A nanobody against a DUF2283 domain-containing protein from Methanobacteriaceae

The target sequence was: MKNQFQLRKDYDLESDVLWLSIEDDYNYRESIGIGNVILDFDENCIPVAVEILDASKVLNLSKDSLKKDFNVKMDIYVDEDLIAIHAQFAFPNKKQIPVEKDFKTVNDINIPSREVGMVIGEF

The starting nanobody, numbered sequentially along its chain, was: QVQLVESGGGLVQVGGSLRLSCVVSGSVSSSNRMGWYRQAPGKRREMVADIDSDGSTIYAGSVKGRFTISRDNAKKTSYLQMNNVKPEDTGVYYCRLVTGKVYWGQGTQVTVSS

Predicted structure:
């Protein structure tokens, strides 16, 4: 099991922006954008937060679903060429396969190689 | 080197209007997003508005209908028109540019007086 952080969620229904960040305090250093997804790194180059603009459209989930409680797992992979996020969203009160999304971009900011998991709830 | 410089902040009366500008210097991809965030003392930085290179806009619910974001791609500038301002609009306003990398300006203070 890789390093795994507990997340907190903030969803603004009016703007349709989903914010997911680790529960611990951190010192922000920089970010990378992957279309409508912004990934934040702390001073030690650890992924600490994800901001998703137009979240209902990007994730293909209703705004009402994003406002409710849900489980999420994000696996973040970084190597010398690539930064990638694999995200899974699950709704505990529903008999559904988790919604999966992948985002990736080139590693233009030279973040050191690592693998990080981030979760709300269980998968 | 990319730099973002905000201007237009200051003191404004409740119900008044203010226009913020953010000028990007340096070479940037034409495919980008420009945004405005604000931070009040003791709160985290929060999104106010965002505009894609195609002109598509996003607004926080607290400012929708009162603020308008726009951009001039030739001048590499984004604008935030703030109308009917309220005391809760007080804070430091930061512009953001997303090009793959993310850049922030230094911030400009907006103070709404009653």

The site lay mostly on the target's strands and mixed hydrophobic residues (Trp19, Ile32, Ile38 and the loop residue Leu53) with acidic ones. Initially, the binder's CDR3 lay along target residues Ser31 to Gly33, while its framework residues Tyr37 and Arg44 engaged target Glu51 and Asp10. All structures here were modeled, and every effect on binding is a prediction, not a measurement.

The first variant put aspartate in place of Ser31 in CDR1, which had no steady contact, and leucine in place of Val98 in CDR3, which grazed target Gly33. Predicted binding was enhanced, and this became the parent sequence. Asp31 made no lasting contact, but Leu98 reached lightly across target Gly33, Gly35, Asn36, Ile38 and Leu53. Binder Arg33 and Lys101 gained salt bridges to target Asp54 and Asp108, and binder Trp104 a hydrogen bond to target Ser31. Binder Arg96 lost its bridge to target Glu51, and binder Gly100 its backbone bond to target Gly33. This variant alone could not separate the two replacements.

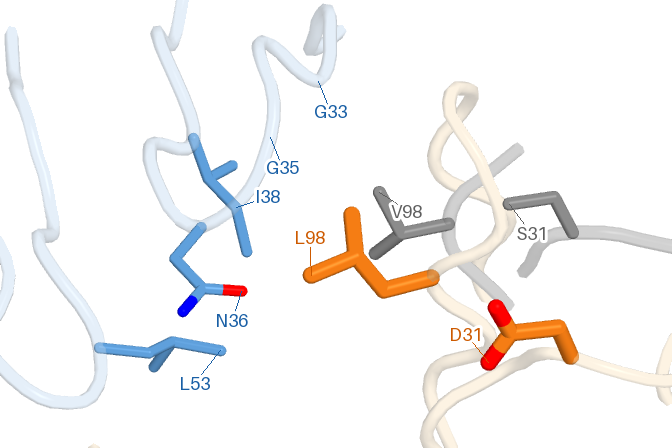
Leucine for Val98 and aspartate for Ser31, with old side chains gray, new ones orange, and target residues, including Ile38 and Leu53, blue. These views use one predicted model apiece and draw its polar contacts as dashes; the text counts only contacts that most of the models share.

Next, tyrosine went in place of binder Arg33, the partner of target Asp54. The variant was predicted to bind far more loosely, and no reliable binding pose emerged. A neutral ring cannot form that salt bridge, which probably mattered.

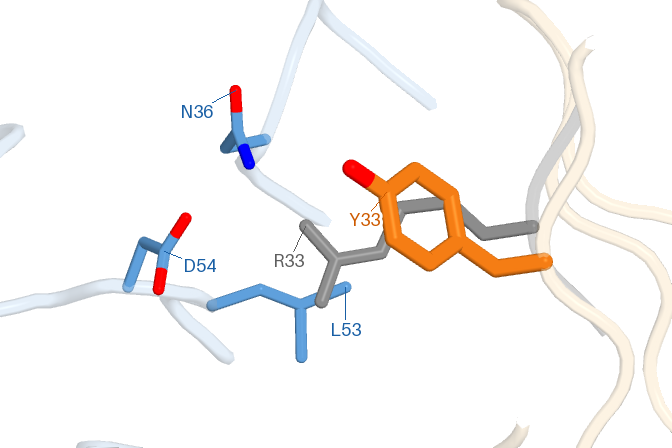
Tyrosine for Arg33, beside target Asn36, Leu53 and Asp54.

In CDR3, isoleucine in place of Gly100, which skimmed target Gly33, came with aspartate in place of Lys101, the partner of target Asp108. This form performed far worse than the parent in the prediction and could not be placed with confidence. Repulsion from Asp108 or the added bulk could have been responsible.

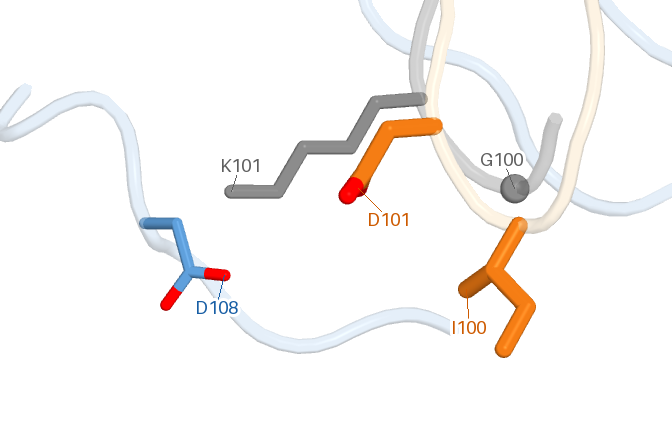
Aspartate for Lys101 and isoleucine for Gly100, with target Asp108.

Valine was then restored in place of binder Leu98, which spanned the target patch from Gly33 to Leu53. The modeled hold was weaker. Valine brushed only Gly33 and Ile38 there. Binder Arg96 and Gly100 recovered their original contacts, but the bridges from binder Arg33, Arg45 and Lys101 to target Asp54, Asp40 and Asp108 were lost. With Asp31 still present, this isolated a benefit from leucine, whose reach may seat the binder to suit those bridges.

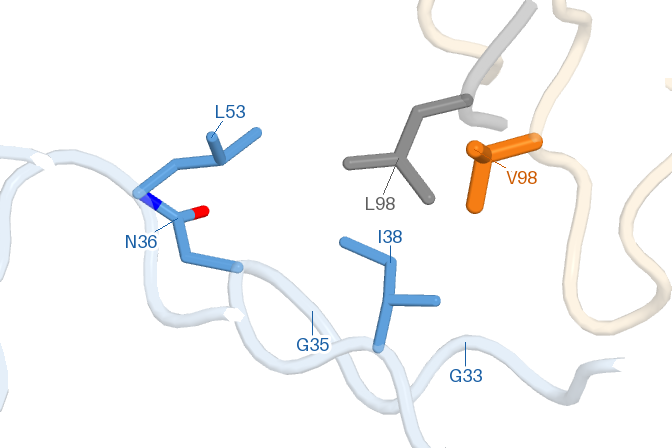
Valine for Leu98, near target Gly33, Ile38 and Leu53.

Aspartate in place of Tyr59, a CDR2 residue lightly touching target Glu14 and Ser15, had essentially no net effect on computed binding, and the parent was kept. The same light contacts remained, suggesting that the ring contributed little.

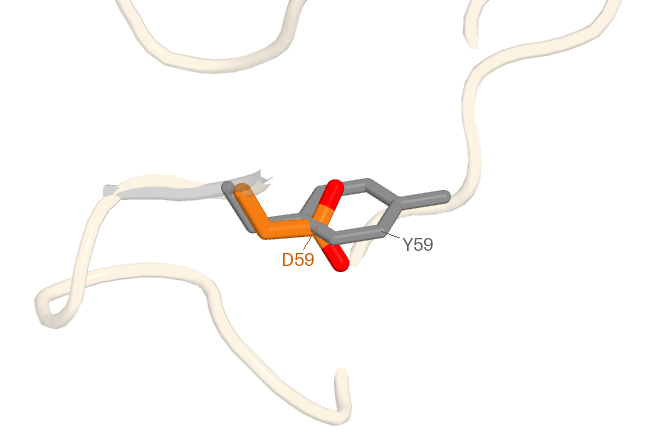
Aspartate for Tyr59, with no target residue close enough to draw.

Another variant combined methionine in place of Leu98 with threonine in place of Gly100, both binder residues that grazed target Gly33. It was expected to bind more loosely. Methionine packed against target Asn36 and Ile38 and threonine still skimmed Gly33, but binder Arg33 lost its bridge to target Asp54. That loss may have outweighed the closer packing.

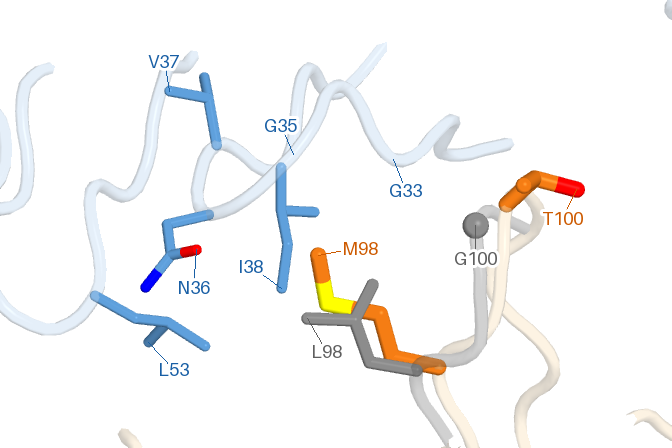
Methionine for Leu98 and threonine for Gly100, near target Gly33, Asn36 and Ile38.

Proline in place of Ser29, a CDR1 residue without steady contact, was paired with valine in place of Leu98, over the target's Ile38 patch. This form fared worse than the parent in the model. Proline made no stable contact, valine grazed only target Gly33, and the bridges to target Asp54 and Asp108 disappeared. The resemblance to valine alone suggested that position 98 was the cause.

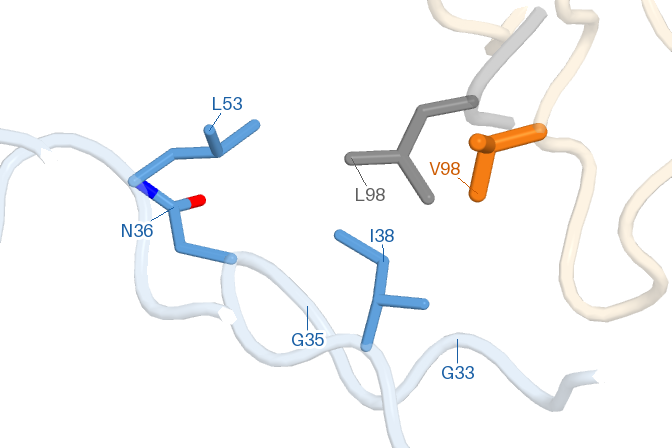
Valine for Leu98, facing target Gly33, Asn36 and Ile38.

With methionine in place of Ile58, which just reached target Ser15 from CDR2, the predicted hold was stronger, and this became the parent sequence. Methionine packed against Ser15, presumably because its longer, flexible chain fitted that loop better.

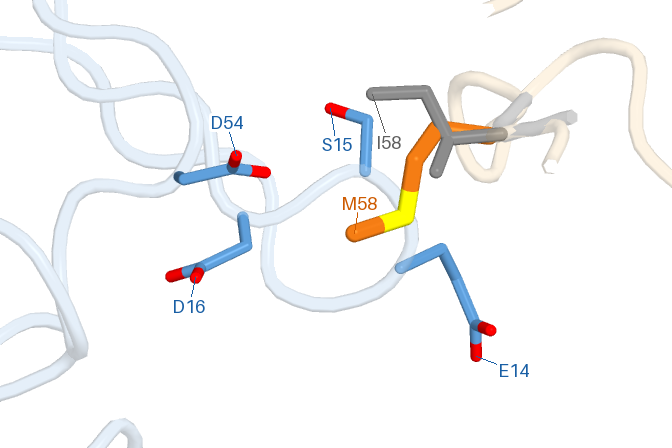
Methionine for Ile58, beside target Glu14, Ser15, Asp16 and Asp54.

The binder next took lysine in place of Arg96 and isoleucine in place of Leu98, both in light contact with target Ile38 and Leu53. Computed binding was severely impaired, with no dependable pose. Although both replacements looked conservative, either losing the guanidinium or moving the branch toward the backbone might have spoiled the fit.

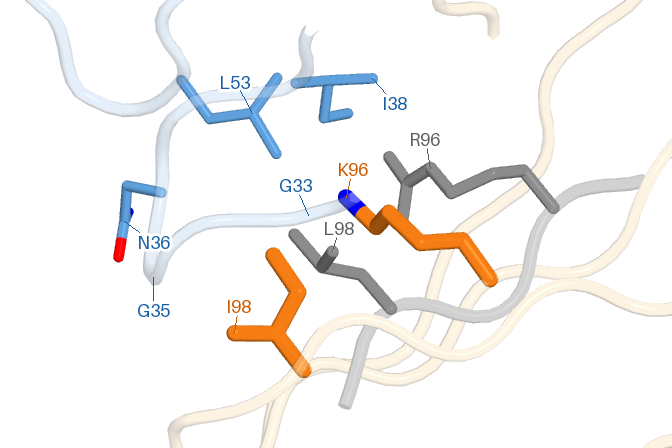
Isoleucine for Leu98 and lysine for Arg96, near target Ile38 and Leu53.

Asparagine was tried in place of binder Arg33, which packed on target Leu53 and bridged to Asp54. The variant was predicted to bind much more loosely, and the complex could not be modeled with confidence. Since both a large and a small neutral residue had fared poorly, the position probably needed arginine's charge and reach.

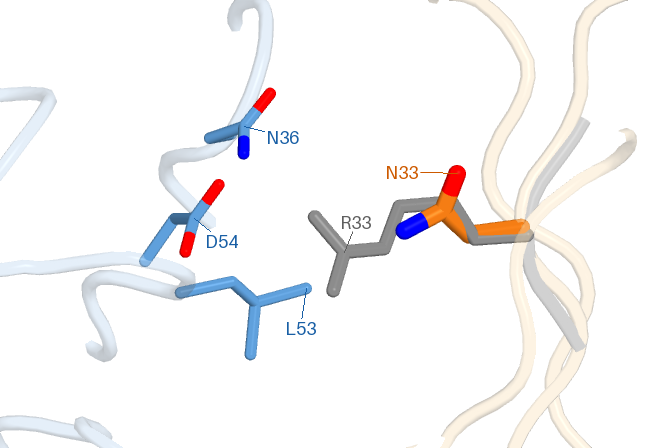
Asparagine for Arg33, with target Asn36, Leu53 and Asp54.

In CDR2, glutamate went in place of the binder's own Asp54, which had no steady contact, and lysine in place of Met58, which packed on target Ser15. This form was predicted to outperform the parent and succeeded it. Glu54 remained without a lasting contact, whereas Lys58 kept the packing and added a salt bridge to target Asp54. That bridge was the likeliest explanation, though neither replacement was tested alone.

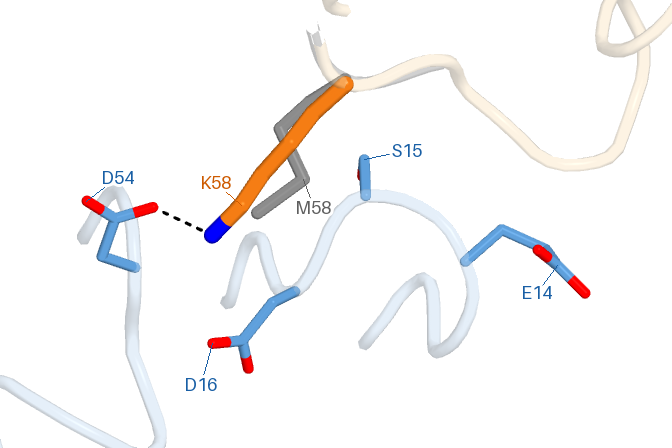
Lysine for Met58, near target Ser15 and Asp54.

With arginine in place of binder Lys58, which joined target Ser15 and Asp54, the modeled hold was far weaker. Arginine still paired with Asp54 but packed on target Leu53 instead of Ser15. Binder Arg33 lost both Leu53 and Asp54, and binder Arg45 lost target Asp40. The larger cation seemed to have displaced Arg33.

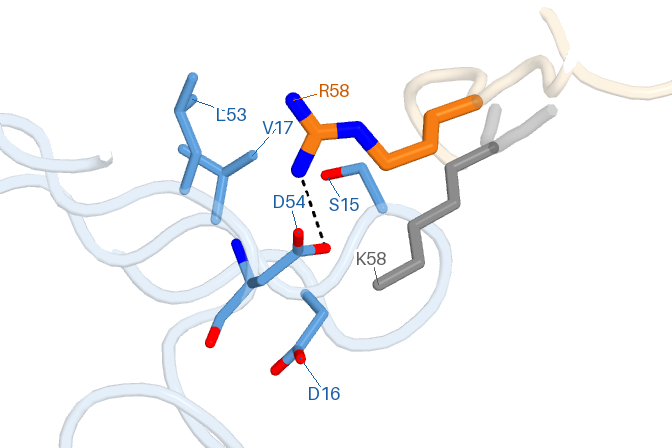
Arginine for Lys58, among target Ser15, Leu53 and Asp54.

Phenylalanine in place of Val102, a CDR3 residue resting on target Ser31, Ile32 and Gly33, greatly impaired predicted binding. The ring packed on Ser31, Ile32 and Ile38, while binder Trp104 exchanged its hydrogen bond to target Ser31 for packing on Tyr28. The ring was probably too bulky to lie close along this strand.

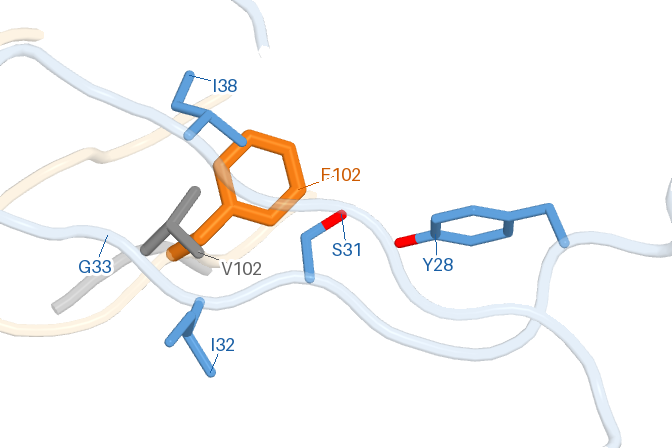
Phenylalanine for Val102, against target Ser31, Ile32 and Ile38.

A variant with serine in place of binder Gly100, which skimmed target Gly33, was expected to bind about as tightly as the parent, which was retained. The contact stayed light, so there was apparently room for a small side chain.

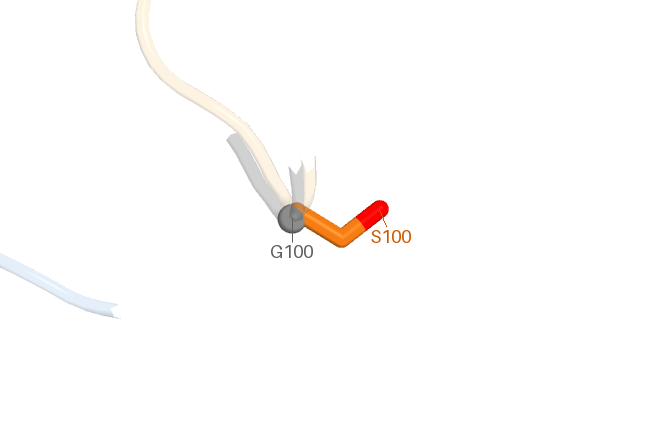
Serine for Gly100, with no target residue near enough to show.

Leucine then went in place of Asp50, a CDR2 residue grazing target Leu53. This form did far worse than the parent in the prediction. Leucine packed on Leu53, but binder Arg33 left Leu53 and Asp54 for the backbone of target Gly35, and binder Arg45 lost target Asp40. Asp50 may have helped position Arg33, or leucine may have crowded it out.

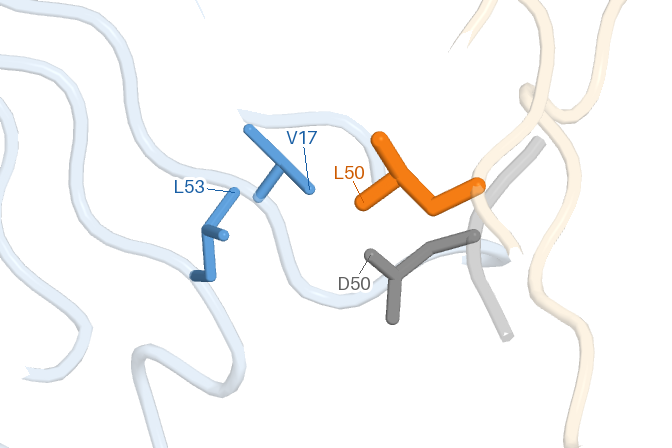
Leucine for Asp50, near target Val17 and Leu53.

Leucine in place of binder Asp31, which had no steady contact, accompanied isoleucine in place of binder Lys101, the partner of target Asp108. The computed hold was weaker. Neither new residue engaged the target steadily, making the lost salt bridge the likelier cause.

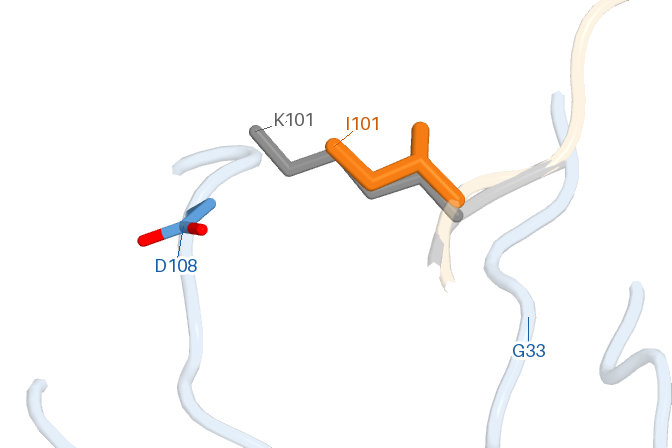
Isoleucine for Lys101, with target Gly33 and Asp108.

The binder was also given asparagine in place of Asp52, which had no steady contact, and valine in place of Leu98, over the target's Ile38 patch. Predicted binding was strongly impaired. Asparagine made no lasting contact, valine merely brushed Ile38, and binder Arg33, Arg45 and Met47 lost their contacts with target Asp54, Asp40 and Val17. This echoed the earlier valine variants, but the contacts did not explain the larger drop.

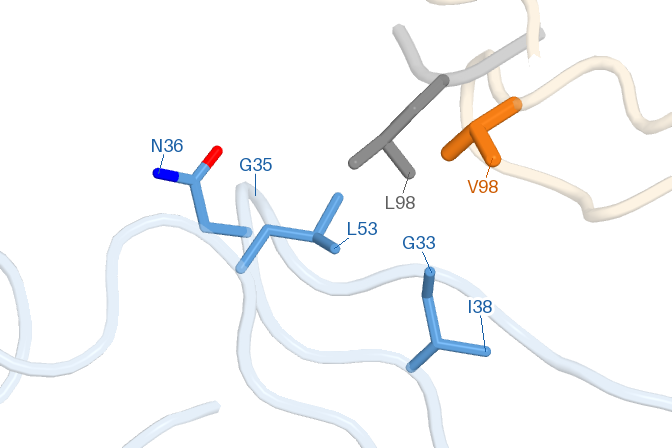
Valine for Leu98, by target Gly35, Ile38 and Leu53.

Valine in place of binder Leu98, over that same patch, was combined with isoleucine in place of binder Lys101, which bridged to target Asp108. The variant was predicted to bind far more loosely. Valine packed on target Ile38, but isoleucine found no steady partner, binder Arg33 lost target Asp54, and binder Lys58 left target Ser15. The two replacements probably compounded each other's costs.

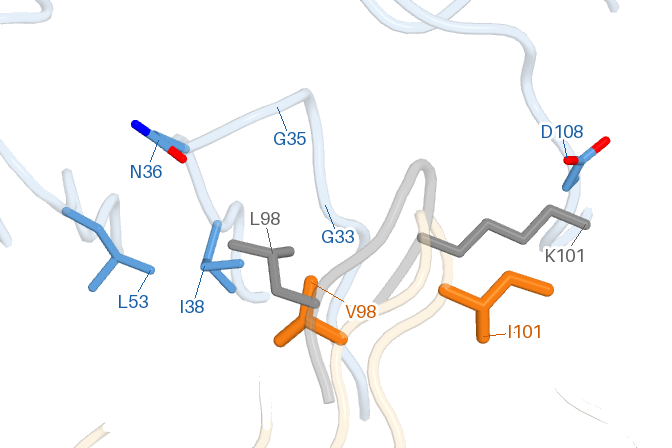
Valine for Leu98 and isoleucine for Lys101, with target Ile38, Leu53 and Asp108.

The best design overall carried Asp31, Glu54, Lys58 and Leu98. It had a confidently modeled interface and was predicted to bind far better than the start.

Its sequence was: QVQLVESGGGLVQVGGSLRLSCVVSGSVSSDNRMGWYRQAPGKRREMVADIDSEGSTKYAGSVKGRFTISRDNAKKTSYLQMNNVKPEDTGVYYCRLLTGKVYWGQGTQVTVSS

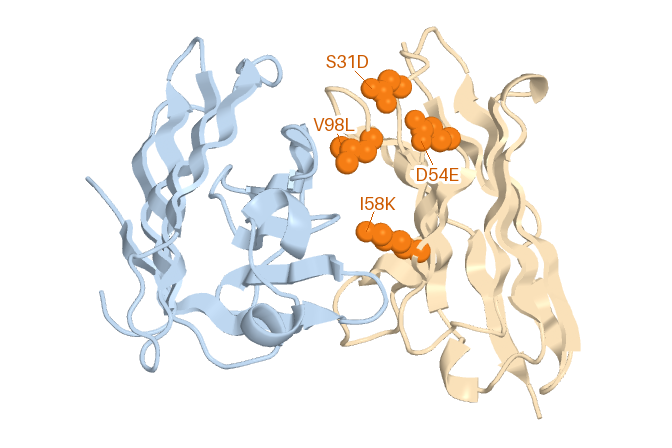
The final complex, with the target pale blue, the binder pale orange and the side chains that differ from the start as orange spheres.

The predictions favored a binder that met this target's acidic residues with well-placed positive charges: Arg33 and Lys58 at target Asp54, Lys101 at Asp108, and the untested framework residues Arg44, Arg45 and Lys64 at Asp10, Asp40 and Glu14. Binder Tyr37 and Trp104, also never replaced, supplied hydrogen bonds to target Glu51 and Ser31. For packing, the models favored leucine at binder position 98 and a compact valine at 102, while 59 tolerated aspartate and 100 serine.

They argued against a neutral residue at binder position 33, arginine at 58, leucine at 50, valine at 98 and a bulky ring at 102. Closer local packing, or a restored bridge from binder Arg96 to target Glu51, never made up in these predictions for losing the bridge from binder Arg33 to target Asp54.